User: The target is a DUF6984 domain-containing protein from Gammaproteobacteria.

Target sequence: MHLLFILEFKHMKDLRSPSQTENAILNILASHEFPGNIEIKNQLNNCKVRTIDKDGSIEIKINADKKRANVKERIPVEAKLETDTYPIYFLLHVIDGYAVELEVYKADSSGYDHINKIENLSKLHVFA

Starting binder: DEEEFREALERIVARFDRRYEYFLESSGGSDPEAAEEVLEELFERYGPQIELAYERYLRKREEEQ

Co-folded model of the target and the binder:
């Protein structure tokens, strides 16, 4: 068994379904008008994810049967959540027409696990 | 304190590096003009995060004196 196959197999086993909050954020972003958003929204349906940093950024794995989106921008859509201090940003990364990550960070890099601390998703300000 | 700033800086640099790795793995990753544009974009996005993290460190340092 090849080492690359073993490493990719282990990586796939560490993946999980997105949480309810993660799915909600991804759907909010992909429902916003931008070129290719319909295909991105379809990609995100039943995708797998893995948390990759202390902020709560998630790597996204799209099912192999999903169509490539015609998305030119590396970050076609993002959202901002205002706080008492600095905003928290949510950025959808697209590589070669496939969603690859939801990046999450607070502007001054303070705090942790920002997704699980959101009280009201309607306060997200989405823009493209 | 210094450790908090170092940890913030490490997180920001990791985000920067991860974004550049995405570009390198993309279909345009061998184009030097595209690389220059991506680096400029990344600096504009992550540079202010470093500044804000440093300002927070300086503010806390003054409060401890």
């Amino acid at each position: 068994m090849h080492l690359l196959f073993i490493l990719e197999f282990k990586h796939m086993k560490d993946l999980r379904s997105p949480s309810q909050t993660e799915n909600a954020i991804l759907n909010i972003l992909a429902s916003h008008e931008f070129p290719g958003n319909i295909e991105i929204k379809n990609q995100l349906n039943n995708c797998k994810v893995r948390t990759i940093d202390k902020d709560g950024s998630i790597e996204i794995k799209i099912n192999a049967d999903k169509k490539r989106a015609n998305v030119k921008e590396r970050i076609p859509v993002e959202a901002k959540l205002e706080t008492d201090t600095y905003p928290i940003y949510f950025l959808l990364h697209v590589i070669d027409g496939y969603a690859v990550e939801l990046e999450v960070y607070k502007a001054d890099s303070s705090g942790y696990d920002h997704i699980n601390k959101i009280e009201n998703l309607s306060k997200l300000h989405v823009f493209a | 304190d210094e450790e908090e700033f170092r940890e913030a800086l490490e997180r920001i640099v990791a985000r920067f590096d991860r974004r550049y790795e995405y570009f390198l793995e993309s279909s345009g990753g061998s184009d030097p003009e595209a690389a220059e544009e991506v680096l400029e974009e990344l600096f504009e996005r992550y540079g202010p995060q470093i500044e804000l993290a440093y300002e927070r460190y300086l503010r806390k340092r003054e409060e401890e004196q």

Advisor: All structures and outcomes here come from computation, not experiment.

User: The first trial makes R19F and S27D in the binder. R19 hydrogen-bonds to target H93 and forms salt bridges with E101 and E103, while S27 hydrogen-bonds to target D96. Does the binder bind more or less avidly?

Advisor: Far less avidly, the prediction suggests, and no reliable pose emerges. Removing a positive charge and adding a negative one may both suit this acidic surface poorly.

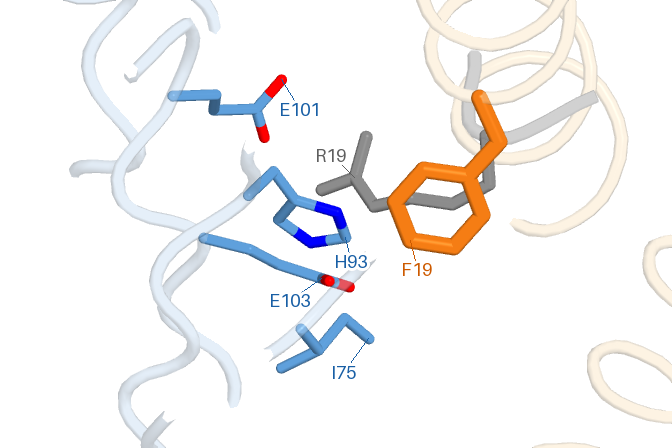
R19F overlaid on the starting pose near target H93, E101 and E103, with the old side chain gray, the new one orange and target residues blue. Here and below, any dashes link polar atoms that lie close in one sampled model; the text counts only contacts that most of the models share.

User: S27D now comes with R45L. In the second helix, R45 pairs with target E78 and rests on L91. Tighter or looser?

Advisor: Looser, as modelled. L45 only grazes the target. D27 gains a salt bridge to target R68 but sits near the like-charged D96. Either mutation could be responsible.

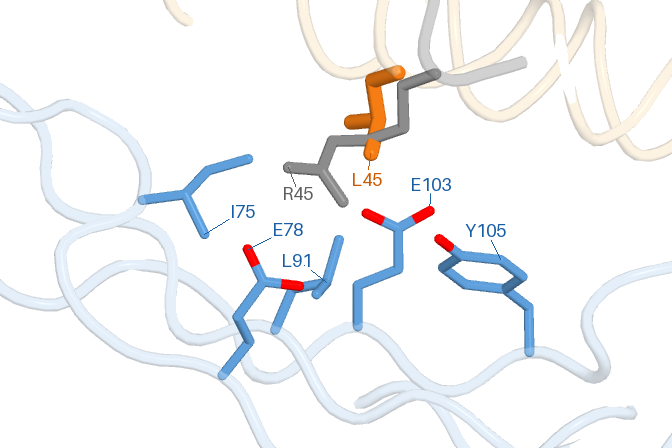
R45L near target I75, E78 and L91.

User: With R19F alone, replacing the partner of target H93, E101 and E103, is binding lower or higher?

Advisor: Predicted binding is much lower, with no dependable pose. The starting design probably needs the charge pairing that phenylalanine cannot supply.

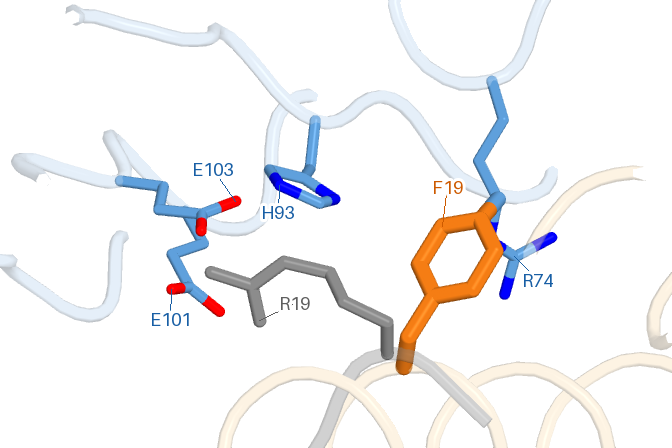
R19F near target H93, E101 and E103.

User: What about R19K with A8H, where A8 just brushes target S109? More or less avid?

Advisor: Much less avid, it seems, as the model finds no convincing complex. Lysine keeps the charge but may not reproduce arginine's hydrogen bonds, or histidine may crowd the target's loop.

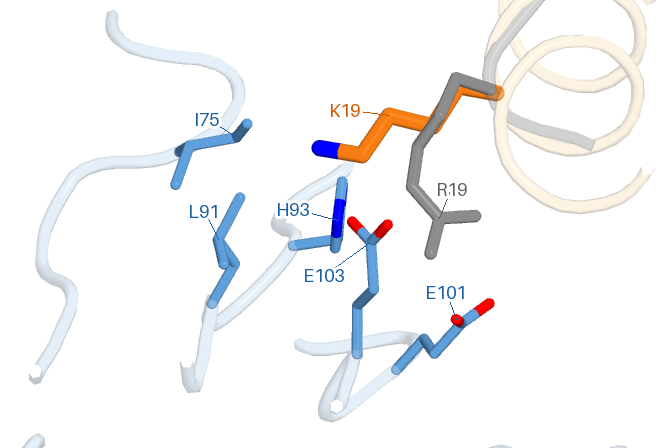
R19K overlaid on the starting pose near target H93, E101 and E103.

User: R45Q changes the residue touching target E78 and L91. Tighter or looser?

Advisor: Far looser in the prediction, with the pose uncertain. Losing the salt bridge may contribute, since glutamine is uncharged.

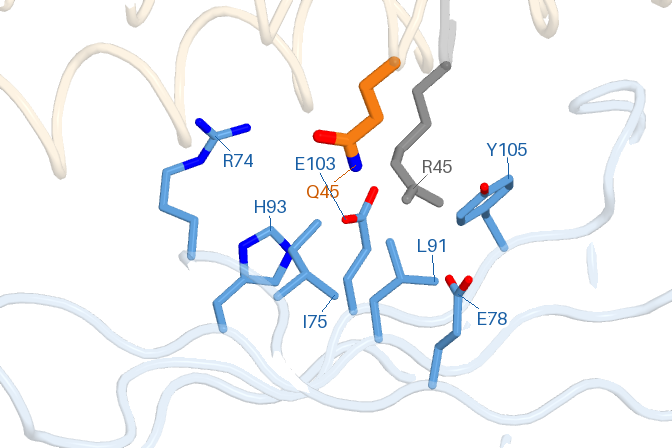
R45Q near target E78 and L91.

User: This trial pairs R19F with Y22R. Y22 lies against target H93, I95, V100 and E101, hydrogen-bonding to the last. Lower or higher?

Advisor: Higher, by prediction, and this becomes the template, the best design so far. F19 nestles against target R74, I75 and H93, while R22 lies on I95 and forms a salt bridge with E101. Since R19F alone fares badly, Y22R compensates, plausibly by restoring a positive partner for E101.

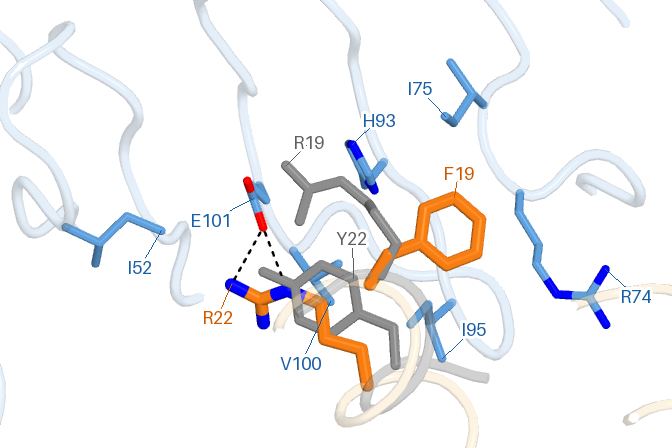
Y22R and R19F near target R74, I75, H93, I95 and E101.

User: Binder E41 forms a salt bridge with target R74. After E41Q, is binding more or less avid?

Advisor: More avid, according to the model, so the template takes on E41Q. Q41 hardly meets R74, which now hydrogen-bonds to the binder's backbone at F19. Shedding a negative charge near an acidic target may help, though the contacts give no clear explanation.

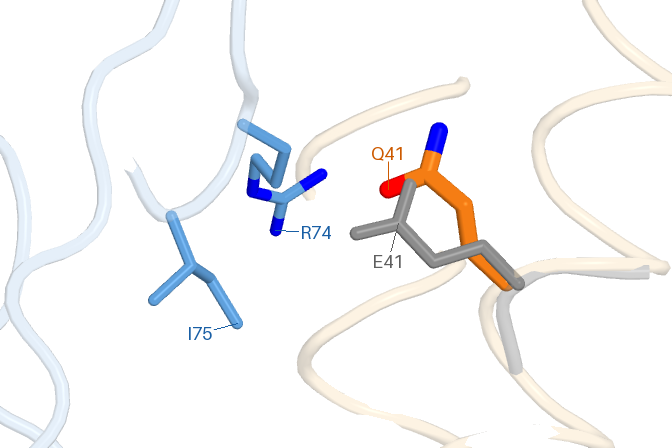
E41Q near target R74 and I75.

User: Take R18N with R22W. R18 touches target I52 and pairs with D53 and E101, and R22 also pairs with E101. Tighter or looser?

Advisor: Much looser, computationally, with no trustworthy pose. Neither replacement is charged, which probably leaves those target acids without enough partners.

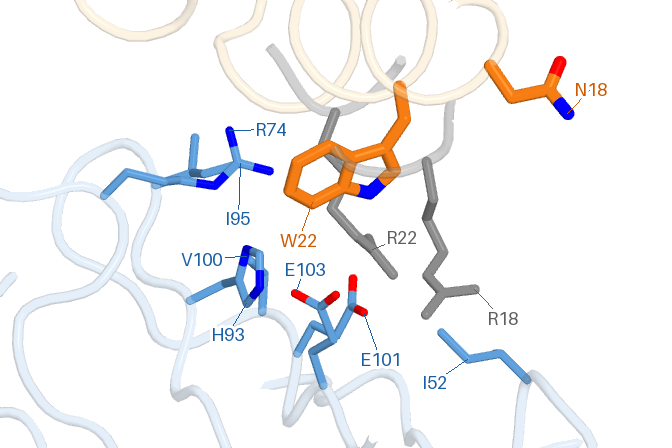
R22W and R18N overlaid on the template's pose near target I52, I95 and E101.

User: R15E alters a first-helix residue that pairs with target E103, lies on Y105 and hydrogen-bonds to S109. Lower or higher?

Advisor: Binding is expected to be far lower, and the binder cannot be placed reliably. Glutamate would likely repel E103.

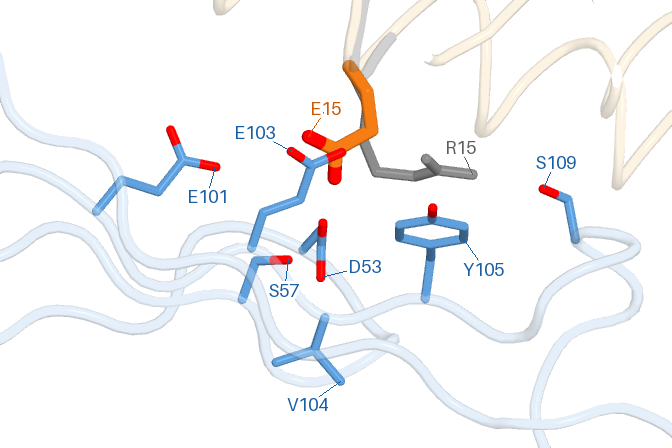
R15E overlaid on the template's pose near target D53, E103, Y105 and S109.

User: How about I12L with R22K? I12 touches target S109, and R22 contacts I95 and E101. More or less avid?

Advisor: Far less avid, the model indicates. Yet L12 still touches S109, and K22 keeps the I95 contact and the salt bridge, losing only some packing against E101. The contacts do not account for so large a drop.

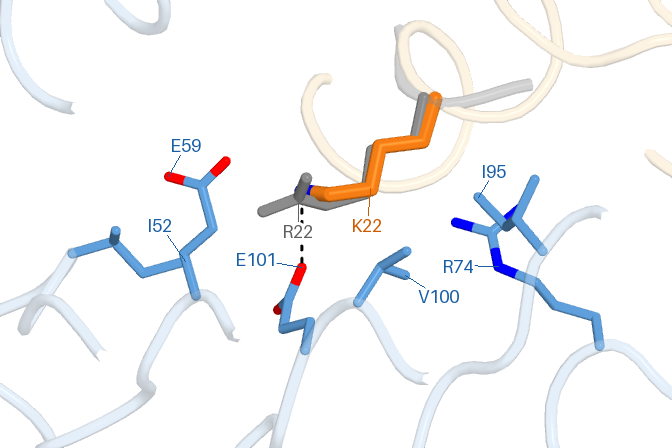
R22K near target I95 and E101.

User: Next come A8S and R45L. In the template, A8 rests on target S109, while R45 touches I75 and pairs with E78. Tighter or looser?

Advisor: Tighter, as predicted, and both join the template. S8 adds a hydrogen bond to the backbone of target S109, and L45 settles on L91. A small polar side chain and a hydrophobic match seem to suit these sites, but neither mutation is tried alone.

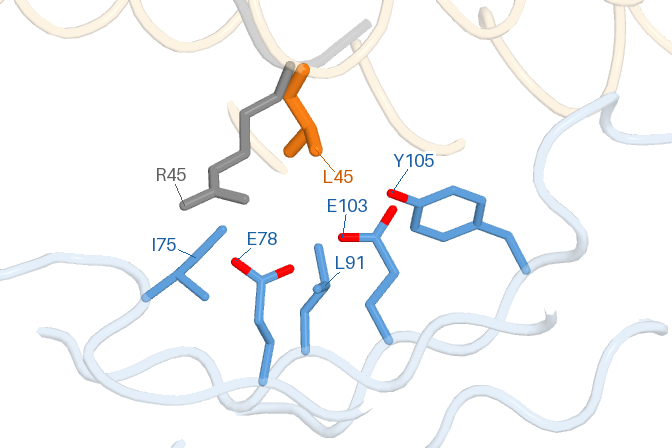
R45L near target I75, E78 and L91.

User: R15 now pairs with target D55 and E103, and R18 with D53 and E101. Is binding lower or higher after R15F and R18L?

Advisor: Much lower in the model, which yields no credible pose. Hydrophobic side chains probably cannot satisfy this cluster of acids.

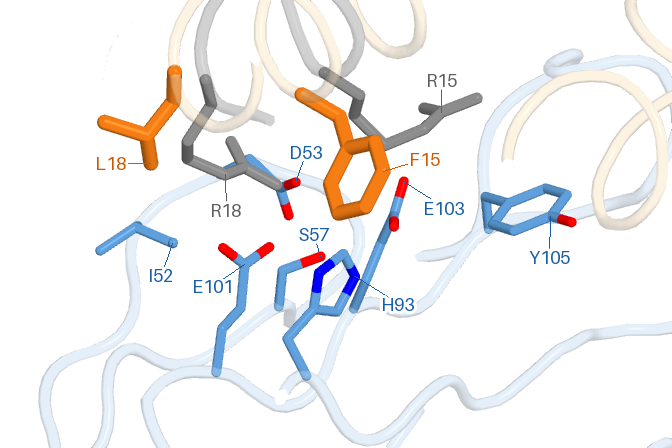
R15F and R18L overlaid on the template's pose near target D53, E101 and E103.

User: Consider R22I with R56F. R22 pairs with target E101, while R56 pairs with target D108 and touches S110. More or less avid?

Advisor: Far less avid, going by the prediction, with the pose unresolved. Each mutation removes a salt bridge, and either loss could matter.

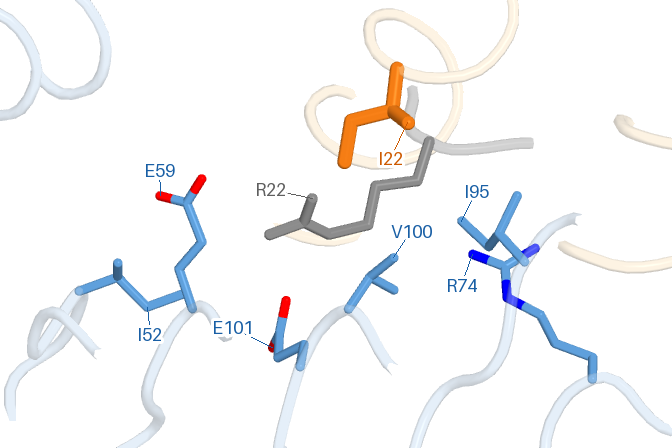
R22I near target I95 and E101.

User: And F19H with Q49G? F19 lies against target R74 and H93, and Q49 rests on target Y105 and hydrogen-bonds to S109. Tighter or looser?

Advisor: The model says looser. H19 touches H93 and hydrogen-bonds to target E103, but leaves R74. G49 merely skims target A107 and D108. Lost packing may be the cause, and glycine can also destabilize a helix.

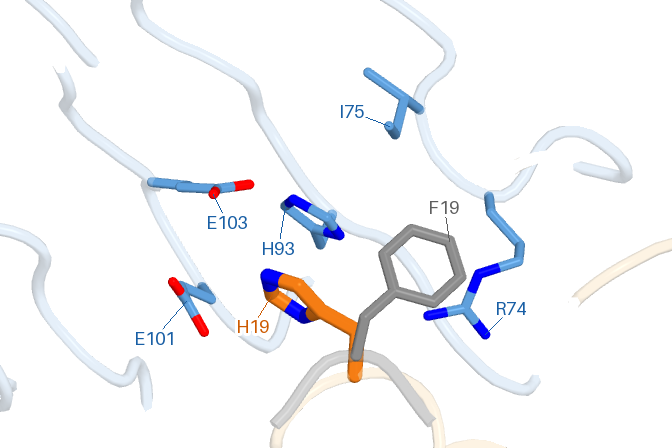
F19H near target R74, H93 and E103.

User: R18Q alone changes the residue contacting target I52, D53 and E101. Lower or higher?

Advisor: Far lower, as computed, with no settled pose. This isolates R18 and suggests that its charge matters, consistent with the asparagine and leucine trials.

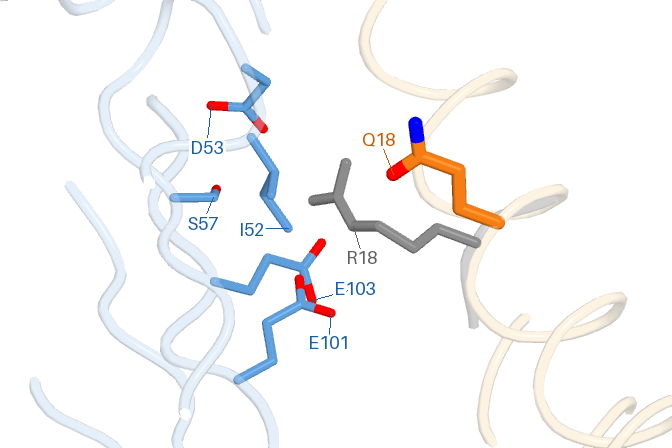
R18Q overlaid on the template's pose near target I52, D53 and E101.

User: R22K is now combined with Y46R. R22 pairs with target E101, and Y46 packs against and hydrogen-bonds to target E103. More or less avid?

Advisor: Much less avid, it appears, since no firm pose is predicted. Both R22K trials fare badly, hinting that charge alone is insufficient there, although each includes another mutation.

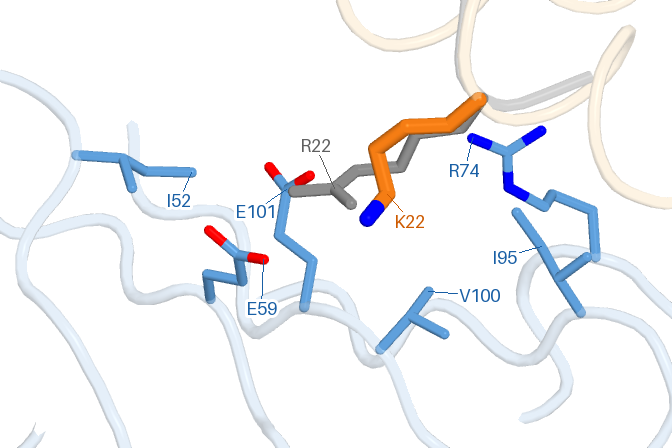
R22K overlaid on the template's pose near target I95 and E101.

User: What about E33A with L52A? E33 has no lasting target contact, and binder L52 lies against target Y86, A107 and D108. Tighter or looser?

Advisor: Predicted binding is far looser. A33 also stays clear of the target, while A52 loses Y86 and scarcely reaches the other two. The lost leucine packing is the likelier cause, though it is not isolated.

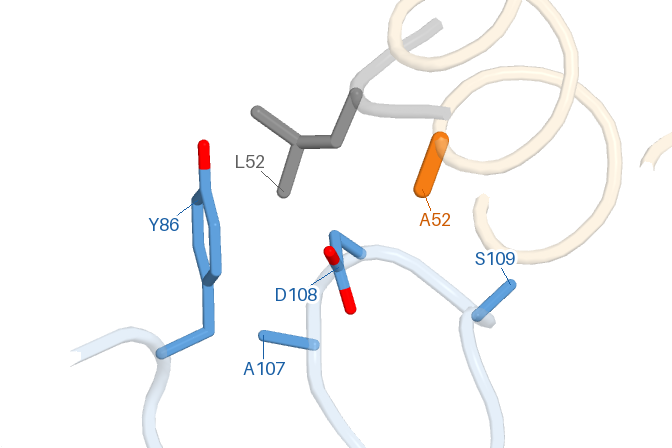
L52A near target Y86, A107 and D108.

User: Which design is best overall?

Advisor: The template carrying A8S, R19F, Y22R, E41Q and R45L, which is predicted to bind far better than the start.

Its sequence: DEEEFRESLERIVARFDRFYERFLESSGGSDPEAAEEVLEQLFELYGPQIELAYERYLRKREEEQ

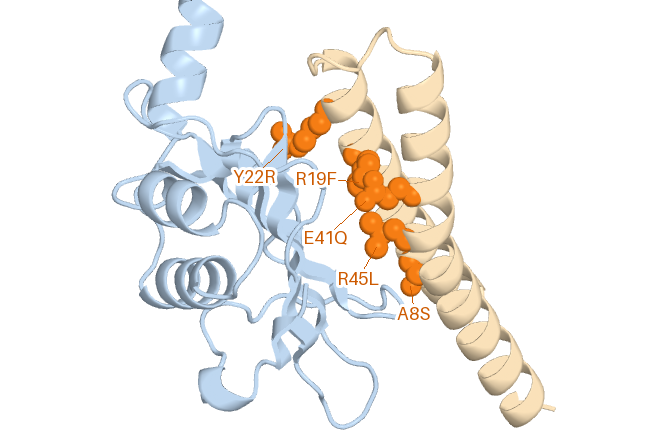
The whole final complex, with the target pale blue, the binder pale orange and side chains that differ from the start as orange spheres.

User: What does this target want from a binder?

Advisor: The predictions favor arginines along the first helix, at binder positions 15, 18 and 22, facing target D53, D55, E101 and E103. With R22 present, they favor phenylalanine at 19, against target R74 and H93. Neutral glutamine beats glutamate at 41. S8, hydrogen-bonding to target S109, and L45, against L91, are favored as a pair.

The best design also keeps Y46 on target E103, Q49 on Y105, L52 on Y86 and R56 on D108, though these are only changed alongside other mutations.

The predictions argue against reversing the charge at 15, neutralizing 18 or leaving both 19 and 22 uncharged. Less certainly, they disfavor lysine at 22, aspartate at 27 beside target D96, and shrinking the side chains at 49 and 52.